The target was a hemerythrin-like domain-containing protein from Bacillales.

Target sequence: MSGPSLRKLEAHRSIHHGAFVEAKRLTELLETLYTDGRYEHAAEVADALAEHWEKRIIAHAEAEEEGFYREKAEERKELSETIAQLKRDHDMMRTLIAEIRQRLSEQIDREVLTRFHALLHINRIHSADEEALLF

Starting antibody Fv, with its heavy chain (HC) and light chain (LC) each numbered sequentially: VH: QVQLQESGPGLVKPSQTLSLTCSFSGFSLSSGLNRLGWIRQPSGKGLEWLAHIYHRGTAYYNPSLKSRLTISKDTSKNQVSLKITSVTAADTAVYFCAHGRVDEEYPPYWGQGTLVTVSS VL: DIQMTQSTSSLSASVGDRVTITCRASQSIGNNLNWYQQKPGKAVKLLIYYNSNLASGVPSRFSGSGSGTDYTLTISSLQQEDFATYFCQQSDWDTSTFGQGTKLEIK

Modelled complex:
């Protein structure tokens, strides 16, 4: 999810939207299962959702940091602080995913779900800022 | 490209244990996104769901058959297996394996099926 | 446990006909209803998921509808390749029940 598609606003929005919608759908399923007391099944969905964050969203973030962000900072030096803030958003998401993985190695609990909800909100705000400020 | 291939014994004698294996390509069982299951079809009859399993090992079984069924997976071989104990002629059927995502209640991908006959 | 009934086991029709196959659930199942097509020697094919959504690659002449306990699969203009057996399925995360099937034969 790197390269030329990251440089076009419409393609960039499409990547963000698809990944976000899938994460939101899985989070909603997870909440339903957990609320219904189906904890083993909820843990299955949580494991898949963590994988989604790691492989679709965080990997995209890493590609941005290695290419798109560097190029934008070189083009427009006034964006350096904005890019640092966008990288901070990525650090928060990486931290939350690591905490989710630690907790899932034991058992699913409400703290796992709380972190997935936080990830959705951070990602939504981050994507909106990136699209508005770097394009 | 998801592809599924069932493998089974063909013929099993009553009271024995029937063992089936499904081999997969086009996806990895190391991914948590997979939901894998078994369905059977007796000759001239309808489809009967047997079991499915998720990545961490959570499994669900047809309640009428649960005491005789065991589903398991082998991630390193990209395989899922089903065992049915104490078989009778009623277990004669074509057995299908099927694949879907963890968030799909329906399996879009099915194997071709393998016939198992239970006969003395 | 939820039982699915396809009251017609066999149906004869001609190419070009509009065909309706019915399925009844023993209790309300909302949109948790799928339709499959089975032909001899071929893998079972998903046609319709969640009552009315057309699966990828399925021709638009297939449609699903229904609510509560009564569901239908409609083929608007029957083609030669549509002669097959059709199954409805109720599915949840921990259970699944199929109808007994409706065989669609050439008249």
């Amino acid at each position: 999810m790197s390269g030329p598609s990251l440089r076009k606003l419409e393609a960039h929005r499409s990547i963000h939207h698809g990944a976000f919608v899938e994460a939101k759908r899985l989070t909603e399923l997870l909440e339903t299962l957990y609320t219904d007391g189906r904890y083993e099944h909820a843990a299955e969905v949580a494991d898949a959702l963590a994988e989604h964050w790691e492989k679709r969203i965080i990997a995209h973030a890493e590609a941005e940091e290695e290419g798109f962000y560097r190029e934008k900072a070189e083009e427009r030096k006034e964006l350096s602080e904005t890019i640092a803030q966008l990288k901070r958003d990525h650090d928060m998401m990486r931290t939350l995913i690591a905490e989710i993985r630690q907790r899932l190695s034991e058992q699913i609990d409400r703290e796992v779900l709380t972190r997935f909800h936080a990830l959705l909100h951070i990602n939504r705000i981050h994507s909106a800022d990136e699209e508005a400020l770097l394009f | 490209q998801v592809q599924l291939q069932e493998s089974g014994p063909g013929l099993v004698k009553p009271s024995q244990t029937l063992s089936l294996t499904c081999s997969f390509s086009g996806f990895s069982l190391s991914s948590g996104l997979n939901r894998l299951g078994w369905i059977r079809q007796p000759s001239g009859k309808g489809l009967e769901w047997l079991a499915h399993i998720y990545h961490r090992g959570t499994a669900y079984y047809n309640p009428s058959l649960k005491s005789r069924l065991t589903i398991s997976k082998d991630t390193s071989k990209n395989q899922v297996s089903l065992k049915i104990t104490s078989v009778t002629a009623a277990d004669t059927a074509v057995y299908f394996c099927a694949h879907g995502r963890v968030d799909e209640e329906y399996p879009p991908y099915w194997g071709q099926g393998t016939l198992v006959t239970v006969s003395s | 446990d939820i039982q699915m009934t396809q009251s017609t086991s066999s149906l004869s029709a001609s190419v070009g006909d509009r065909v309706t196959i019915t399925c009844r659930a023993s209790q309300s199942i909302g949109n948790n209803l799928n339709w499959y097509q089975q032909k001899p020697g071929k893998a079972v094919k998903l046609l319709i998921y969640y009552n009315s959504n057309l699966a990828s690659g399925v021709p638009s002449r297939f449609s699903g509808s229904g609510s509560g306990t009564d569901y239908t699969l409609t083929i608007s203009s029957l083609q030669q390749e549509d002669f097959a057996t059709y199954f409805c399925q109720q599915s949840d995360w921990d259970t699944s029940t199929f109808g007994q099937g409706t065989k669609l034969e050439i008249k």

All structures here were computed, and every statement about binding is a prediction drawn from a modeled interface, not a measurement.

## Variant 1: LC position 93

Swapping W to E at LC position 93 sharply decreased predicted affinity. In the starting design, this CDR-L3 tryptophan rested against target L29 and H41; with glutamate, the antibody could not be placed reliably. A charged side chain was probably a poor substitute for a broad ring over that partly nonpolar surface.

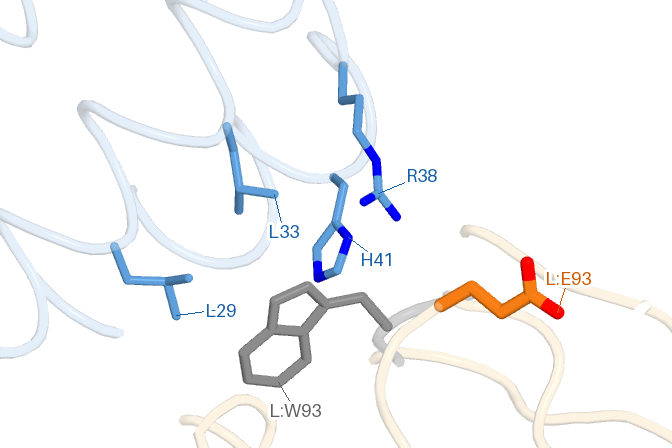
W to E at LC position 93, laid onto the earlier design's pose, with the old side chain gray, the new one orange, and target L29, L33, R38 and H41 blue. These views use one predicted model apiece and draw its polar contacts as dashes; the discussion ignores those that don't recur across predictions.

## Variant 2: HC position 103

With D to E at HC position 103, predicted affinity was much lower. The CDR-H3 aspartate had formed a salt bridge with target R25 and touched target L26. Glutamate kept the charge and added just one carbon, yet gave no dependable pose. The extra length may have misplaced the acid group.

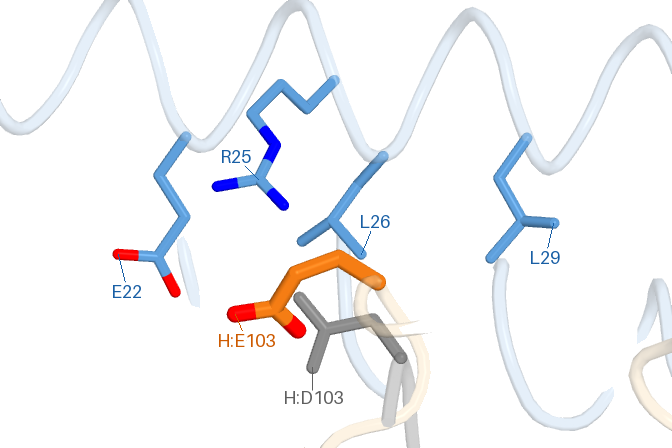
D to E at HC position 103, with target E22, R25, L26 and L29.

## Variant 3: HC position 54

Changing Y to K at HC position 54 brought a large decrease in predicted affinity. This CDR-H2 tyrosine had hydrogen-bonded to target H41 while lying against both H41 and E44. The lysine variant's binding mode was uncertain. Although a positive charge might seem to suit the nearby glutamate, a flexible chain probably could not replace the flat ring.

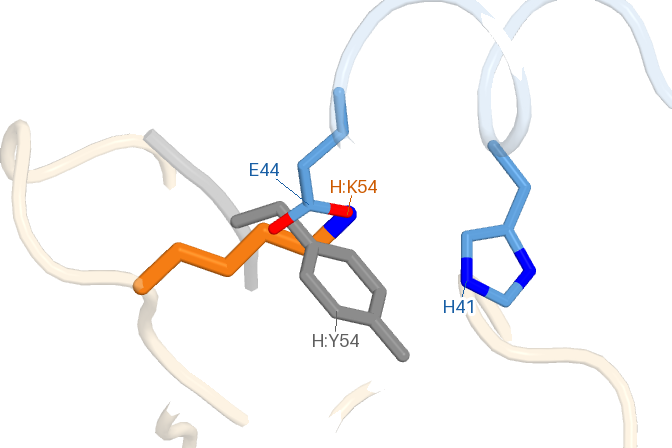
Y to K at HC position 54, beside target H41 and E44.

## Variant 4: HC position 32

Predicted affinity decreased with G to N at HC position 32, in CDR-H1. Glycine had hydrogen-bonded to target E51 through its backbone. Asparagine could in principle do the same, but no convincing complex emerged. The loop may have needed glycine's small size or its freedom to adopt unusual backbone angles.

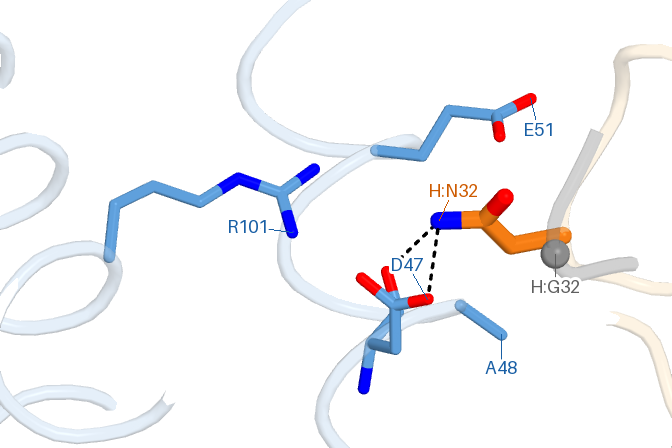
G to N at HC position 32, near target D47, A48 and E51.

## Variant 5: HC positions 33 and 103

Together, L to G at HC position 33 and D to R at HC position 103 left predicted affinity about the same. Leucine had sat against target A48, whereas glycine only grazed target E44 and A48. Arginine kept the contact with target L26 and traded aspartate's salt bridge to target R25 for one to target E22, though it also approached the like-charged target R56.

Elsewhere, HC R101 lost its bridge to target E22, while target D47 gained a hydrogen bond and packing from HC H55 and a salt bridge from HC R56. Gains and losses may have canceled, but neither swap was tested alone. The start remained the best design so far.

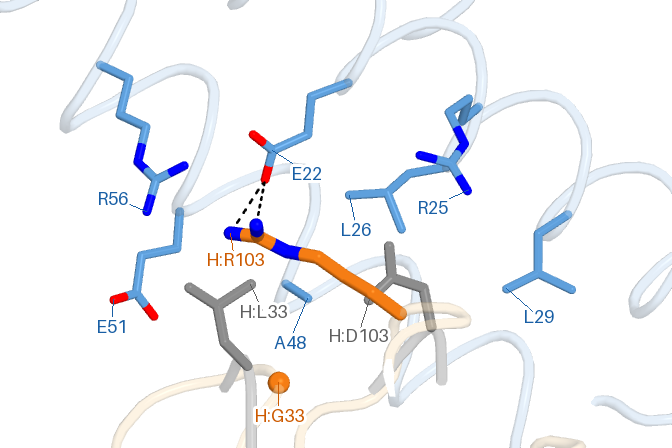
L to G at HC position 33 and D to R at HC position 103, with target E22, R25, L26, A48 and R56.

## Variant 6: HC position 102

The swap of V to D at HC position 102 made predicted affinity far lower. Valine in CDR-H3 had nestled against target V45, a simple hydrophobic pairing. Aspartate left the complex poorly defined, plausibly because burying an acid beside a nonpolar side chain strips away its water and offers little in return.

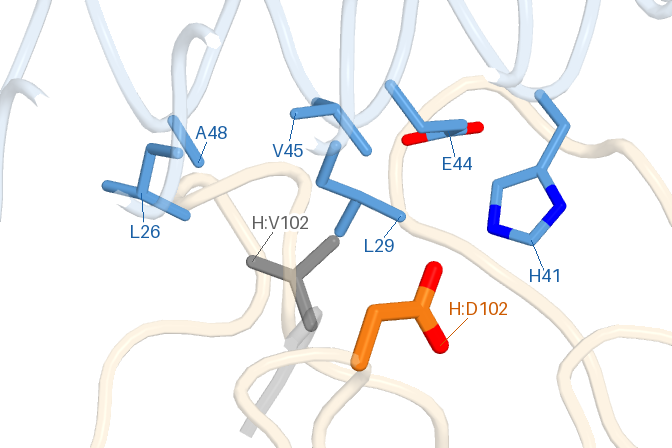
V to D at HC position 102, overlaid on the earlier pose among target H41, E44, V45 and A48.

## Variant 7: HC positions 58 and 60

This variant combined T to E at HC position 58 with Y to W at HC position 60, and predicted affinity decreased steeply. In CDR-H2, threonine had touched target E40 and E44, hydrogen-bonding to the backbone of E40 and to E44. Tyrosine had leaned on target H41 and hydrogen-bonded to it.

No trustworthy pose was found for the pair. Glutamate may have been repelled by the target's acids, or tryptophan may have been too bulky; their effects could not be separated.

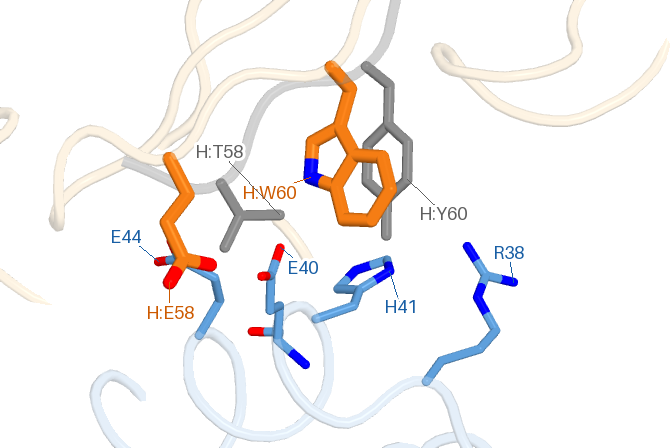
T to E at HC position 58 and Y to W at HC position 60, placed on the earlier pose with target R38, E40, H41 and E44.

## Variant 8: HC position 57

Predicted affinity was far lower after G to D at HC position 57. Glycine belonged to a stretch of CDR-H2 whose backbone hydrogen-bonded to target E44. The variant had no clear placement, but aspartate would be expected to repel that glutamate and might also have distorted the turn around it.

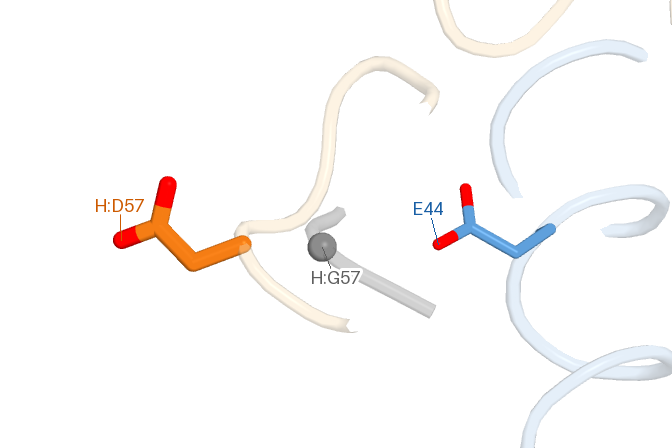
G to D at HC position 57, superimposed on the earlier pose beside target E44.

## Variant 9: LC position 93

Going from W to S at LC position 93 lowered predicted affinity. Serine was probably too small to cover target L29 and H41 as tryptophan had, and its own contacts could not be assigned with confidence. Since serine is neutral, the result suggested that losing the ring carried a cost even without an added charge.

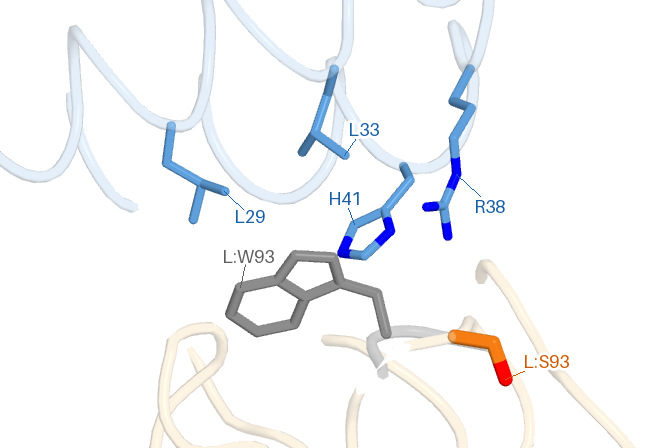
W to S at LC position 93, set on the earlier pose with target L29, L33, R38 and H41.

## Variant 10: HC position 31

A swap of S to T at HC position 31 greatly decreased predicted affinity. The CDR-H1 serine had hydrogen-bonded to target E51. Threonine retained a hydroxyl but yielded no reliable complex. Its extra methyl group may have crowded the loop, although the contacts did not explain so large an effect.

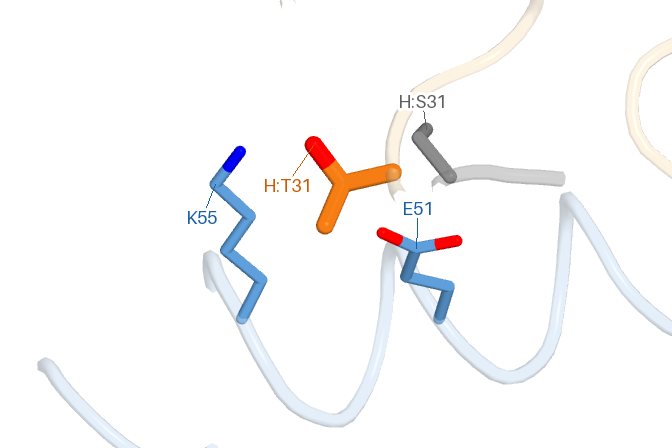
S to T at HC position 31, with target E51 and K55.

## Variant 11: HC position 54

With Y to H at HC position 54, predicted affinity was much lower. Tyrosine had met target H41 and E44, while the histidine variant's pose was unresolved. Taken with the lysine result, this suggested that the site favored tyrosine's particular size and reach, which a smaller, more polar ring could not supply.

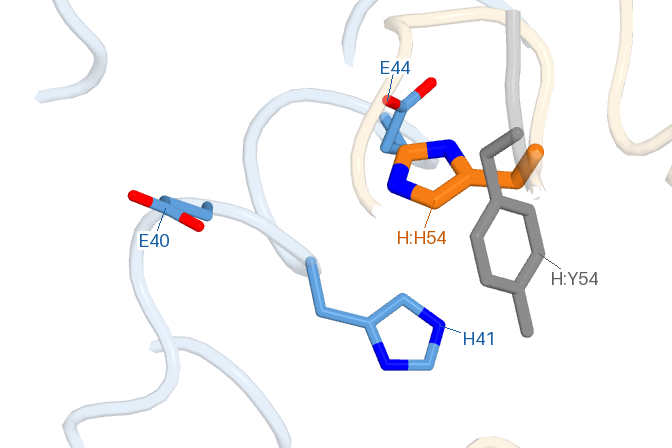
Y to H at HC position 54, laid over the earlier pose near target E40, H41 and E44.

## Variant 12: HC position 55 and LC position 93

Pairing H to N at HC position 55 with W to H at LC position 93 decreased predicted affinity. The asparagine preserved the backbone hydrogen bond to target E44. The new LC histidine still touched target H41 but no longer reached target L29. That loss fit the other results at LC position 93, though the HC swap could also have contributed. The start was still the best design so far.

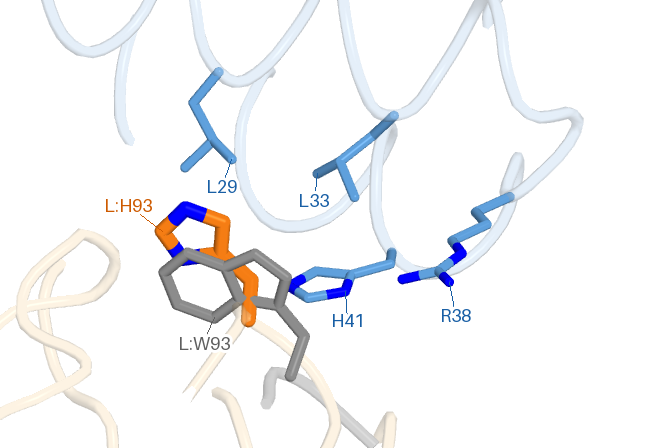
W to H at LC position 93, facing target L29, L33, R38 and H41.

## Variant 13: HC position 33

Changing L to F at HC position 33 made predicted affinity much higher. Leucine had contacted only target A48, whereas phenylalanine extended from CDR-H1 to target L26, A48, E51 and H52. The larger, flat ring probably filled space along the target's helices that leucine had left open, burying more surface without adding charge. This variant became the best design so far.

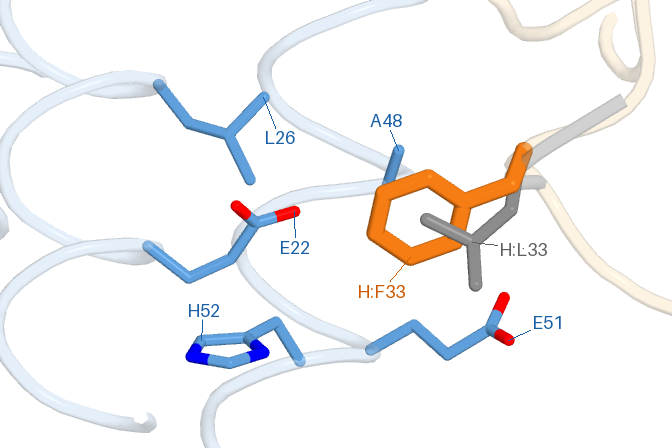
L to F at HC position 33, among target L26, A48, E51 and H52.

## Variant 14: HC position 105

On top of HC F33, the swap of E to L at HC position 105 increased predicted affinity. Neither residue at this CDR-H3 site made a lasting contact with the target, so direct interactions did not explain the gain. Removing a negative charge may have eased the approach to an acidic surface, or leucine may have steadied the loop. The swap was carried forward.

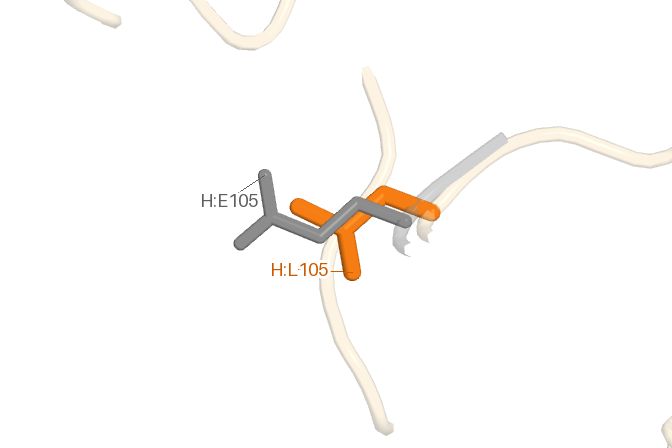
E to L at HC position 105, with no target residue close enough to draw.

## Variant 15: HC position 35

Predicted affinity decreased sharply with R to S at HC position 35. The CDR-H1 arginine had no persistent target contact, yet the serine variant could not be positioned with confidence. An indirect effect on the binding loops was possible, but the contacts offered no explanation. The best design so far kept its arginine.

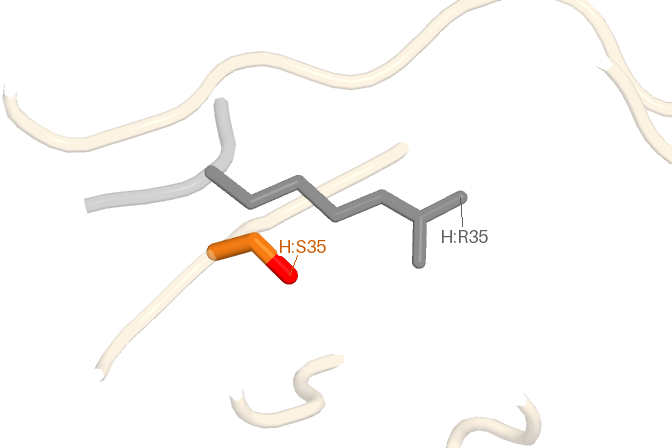
R to S at HC position 35, with no target residue within drawing range.

## Variant 16: LC position 51

After N to A at LC position 51, predicted affinity was essentially unchanged. Neither asparagine nor alanine consistently reached the target from this CDR-L2 site, which probably explained the tolerance for a smaller side chain. The swap was not kept.

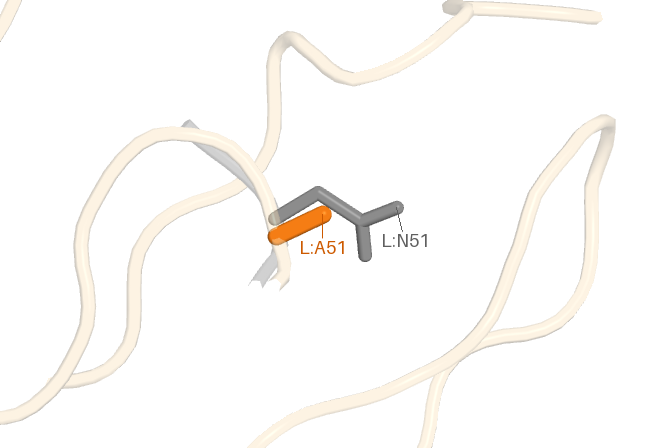
N to A at LC position 51, with no target residue near enough to show.

## Variant 17: HC positions 35 and 107

Combining R to S at HC position 35 with P to F at HC position 107 gave higher predicted affinity than the best design so far. Neither position held a steady target contact before or after, leaving the mechanism unclear.

The serine swap alone had been strongly unfavorable in the same background, so adding phenylalanine in CDR-H3 reversed its outcome. Perhaps the ring used room vacated by arginine, or removing proline let the loop settle differently. Phenylalanine was never tried alone, so whether it needed the serine remained unknown. Both swaps were kept.

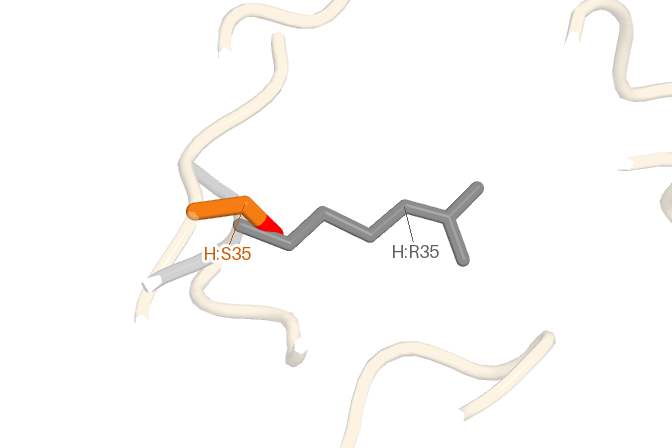
R to S at HC position 35, with no target residue close enough to appear.

## The overall best design

Variant 17 was the best overall, with much higher predicted affinity than the start. Its swaps were all in the HC: L to F at position 33, R to S at position 35, E to L at position 105 and P to F at position 107.

Final sequence: VH: QVQLQESGPGLVKPSQTLSLTCSFSGFSLSSGFNSLGWIRQPSGKGLEWLAHIYHRGTAYYNPSLKSRLTISKDTSKNQVSLKITSVTAADTAVYFCAHGRVDELYFPYWGQGTLVTVSS VL: DIQMTQSTSSLSASVGDRVTITCRASQSIGNNLNWYQQKPGKAVKLLIYYNSNLASGVPSRFSGSGSGTDYTLTISSLQQEDFATYFCQQSDWDTSTFGQGTKLEIK

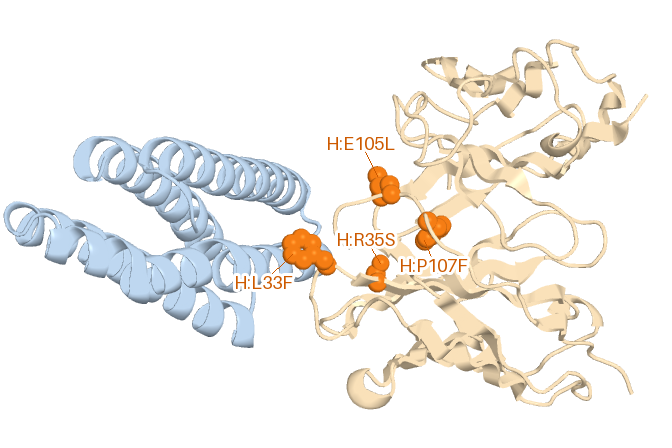
The whole final complex, with the target pale blue, the binder pale orange and the side chains that differ from the start as orange spheres.

## What this target wanted from a binder

The predictions favored aromatic and nonpolar side chains against the target's helices. Phenylalanine at HC position 33 gave the clearest gain, spanning target L26, A48, E51 and H52. In the final model, LC W93 covered target L29, L33, R38 and H41, HC Y54 and Y60 also met target H41, and HC V102 lay against target E44 and V45.

Around the target's acids, the favored design relied on backbone hydrogen bonds and small side chains. HC S31 and G32 engaged target E51, while the backbone of HC positions 55 to 58 cradled target E44, helped by the hydroxyl of HC T58. Aspartates met the target's arginines, with HC D103 bridging to R25 and LC D92 and D94 to R38. Arginine at HC position 103 was tolerated alongside glycine at HC position 33, but the pair brought no gain.

The predictions argued against acids at HC positions 57 and 102, and against smaller rings or nonaromatic residues at HC position 54 and LC position 93. Even modestly larger side chains were disfavored at HC positions 31 and 32, as was glutamate at HC position 103. Away from direct contact, they favored leucine at HC position 105, and serine at HC position 35 only when phenylalanine at HC position 107 came with it.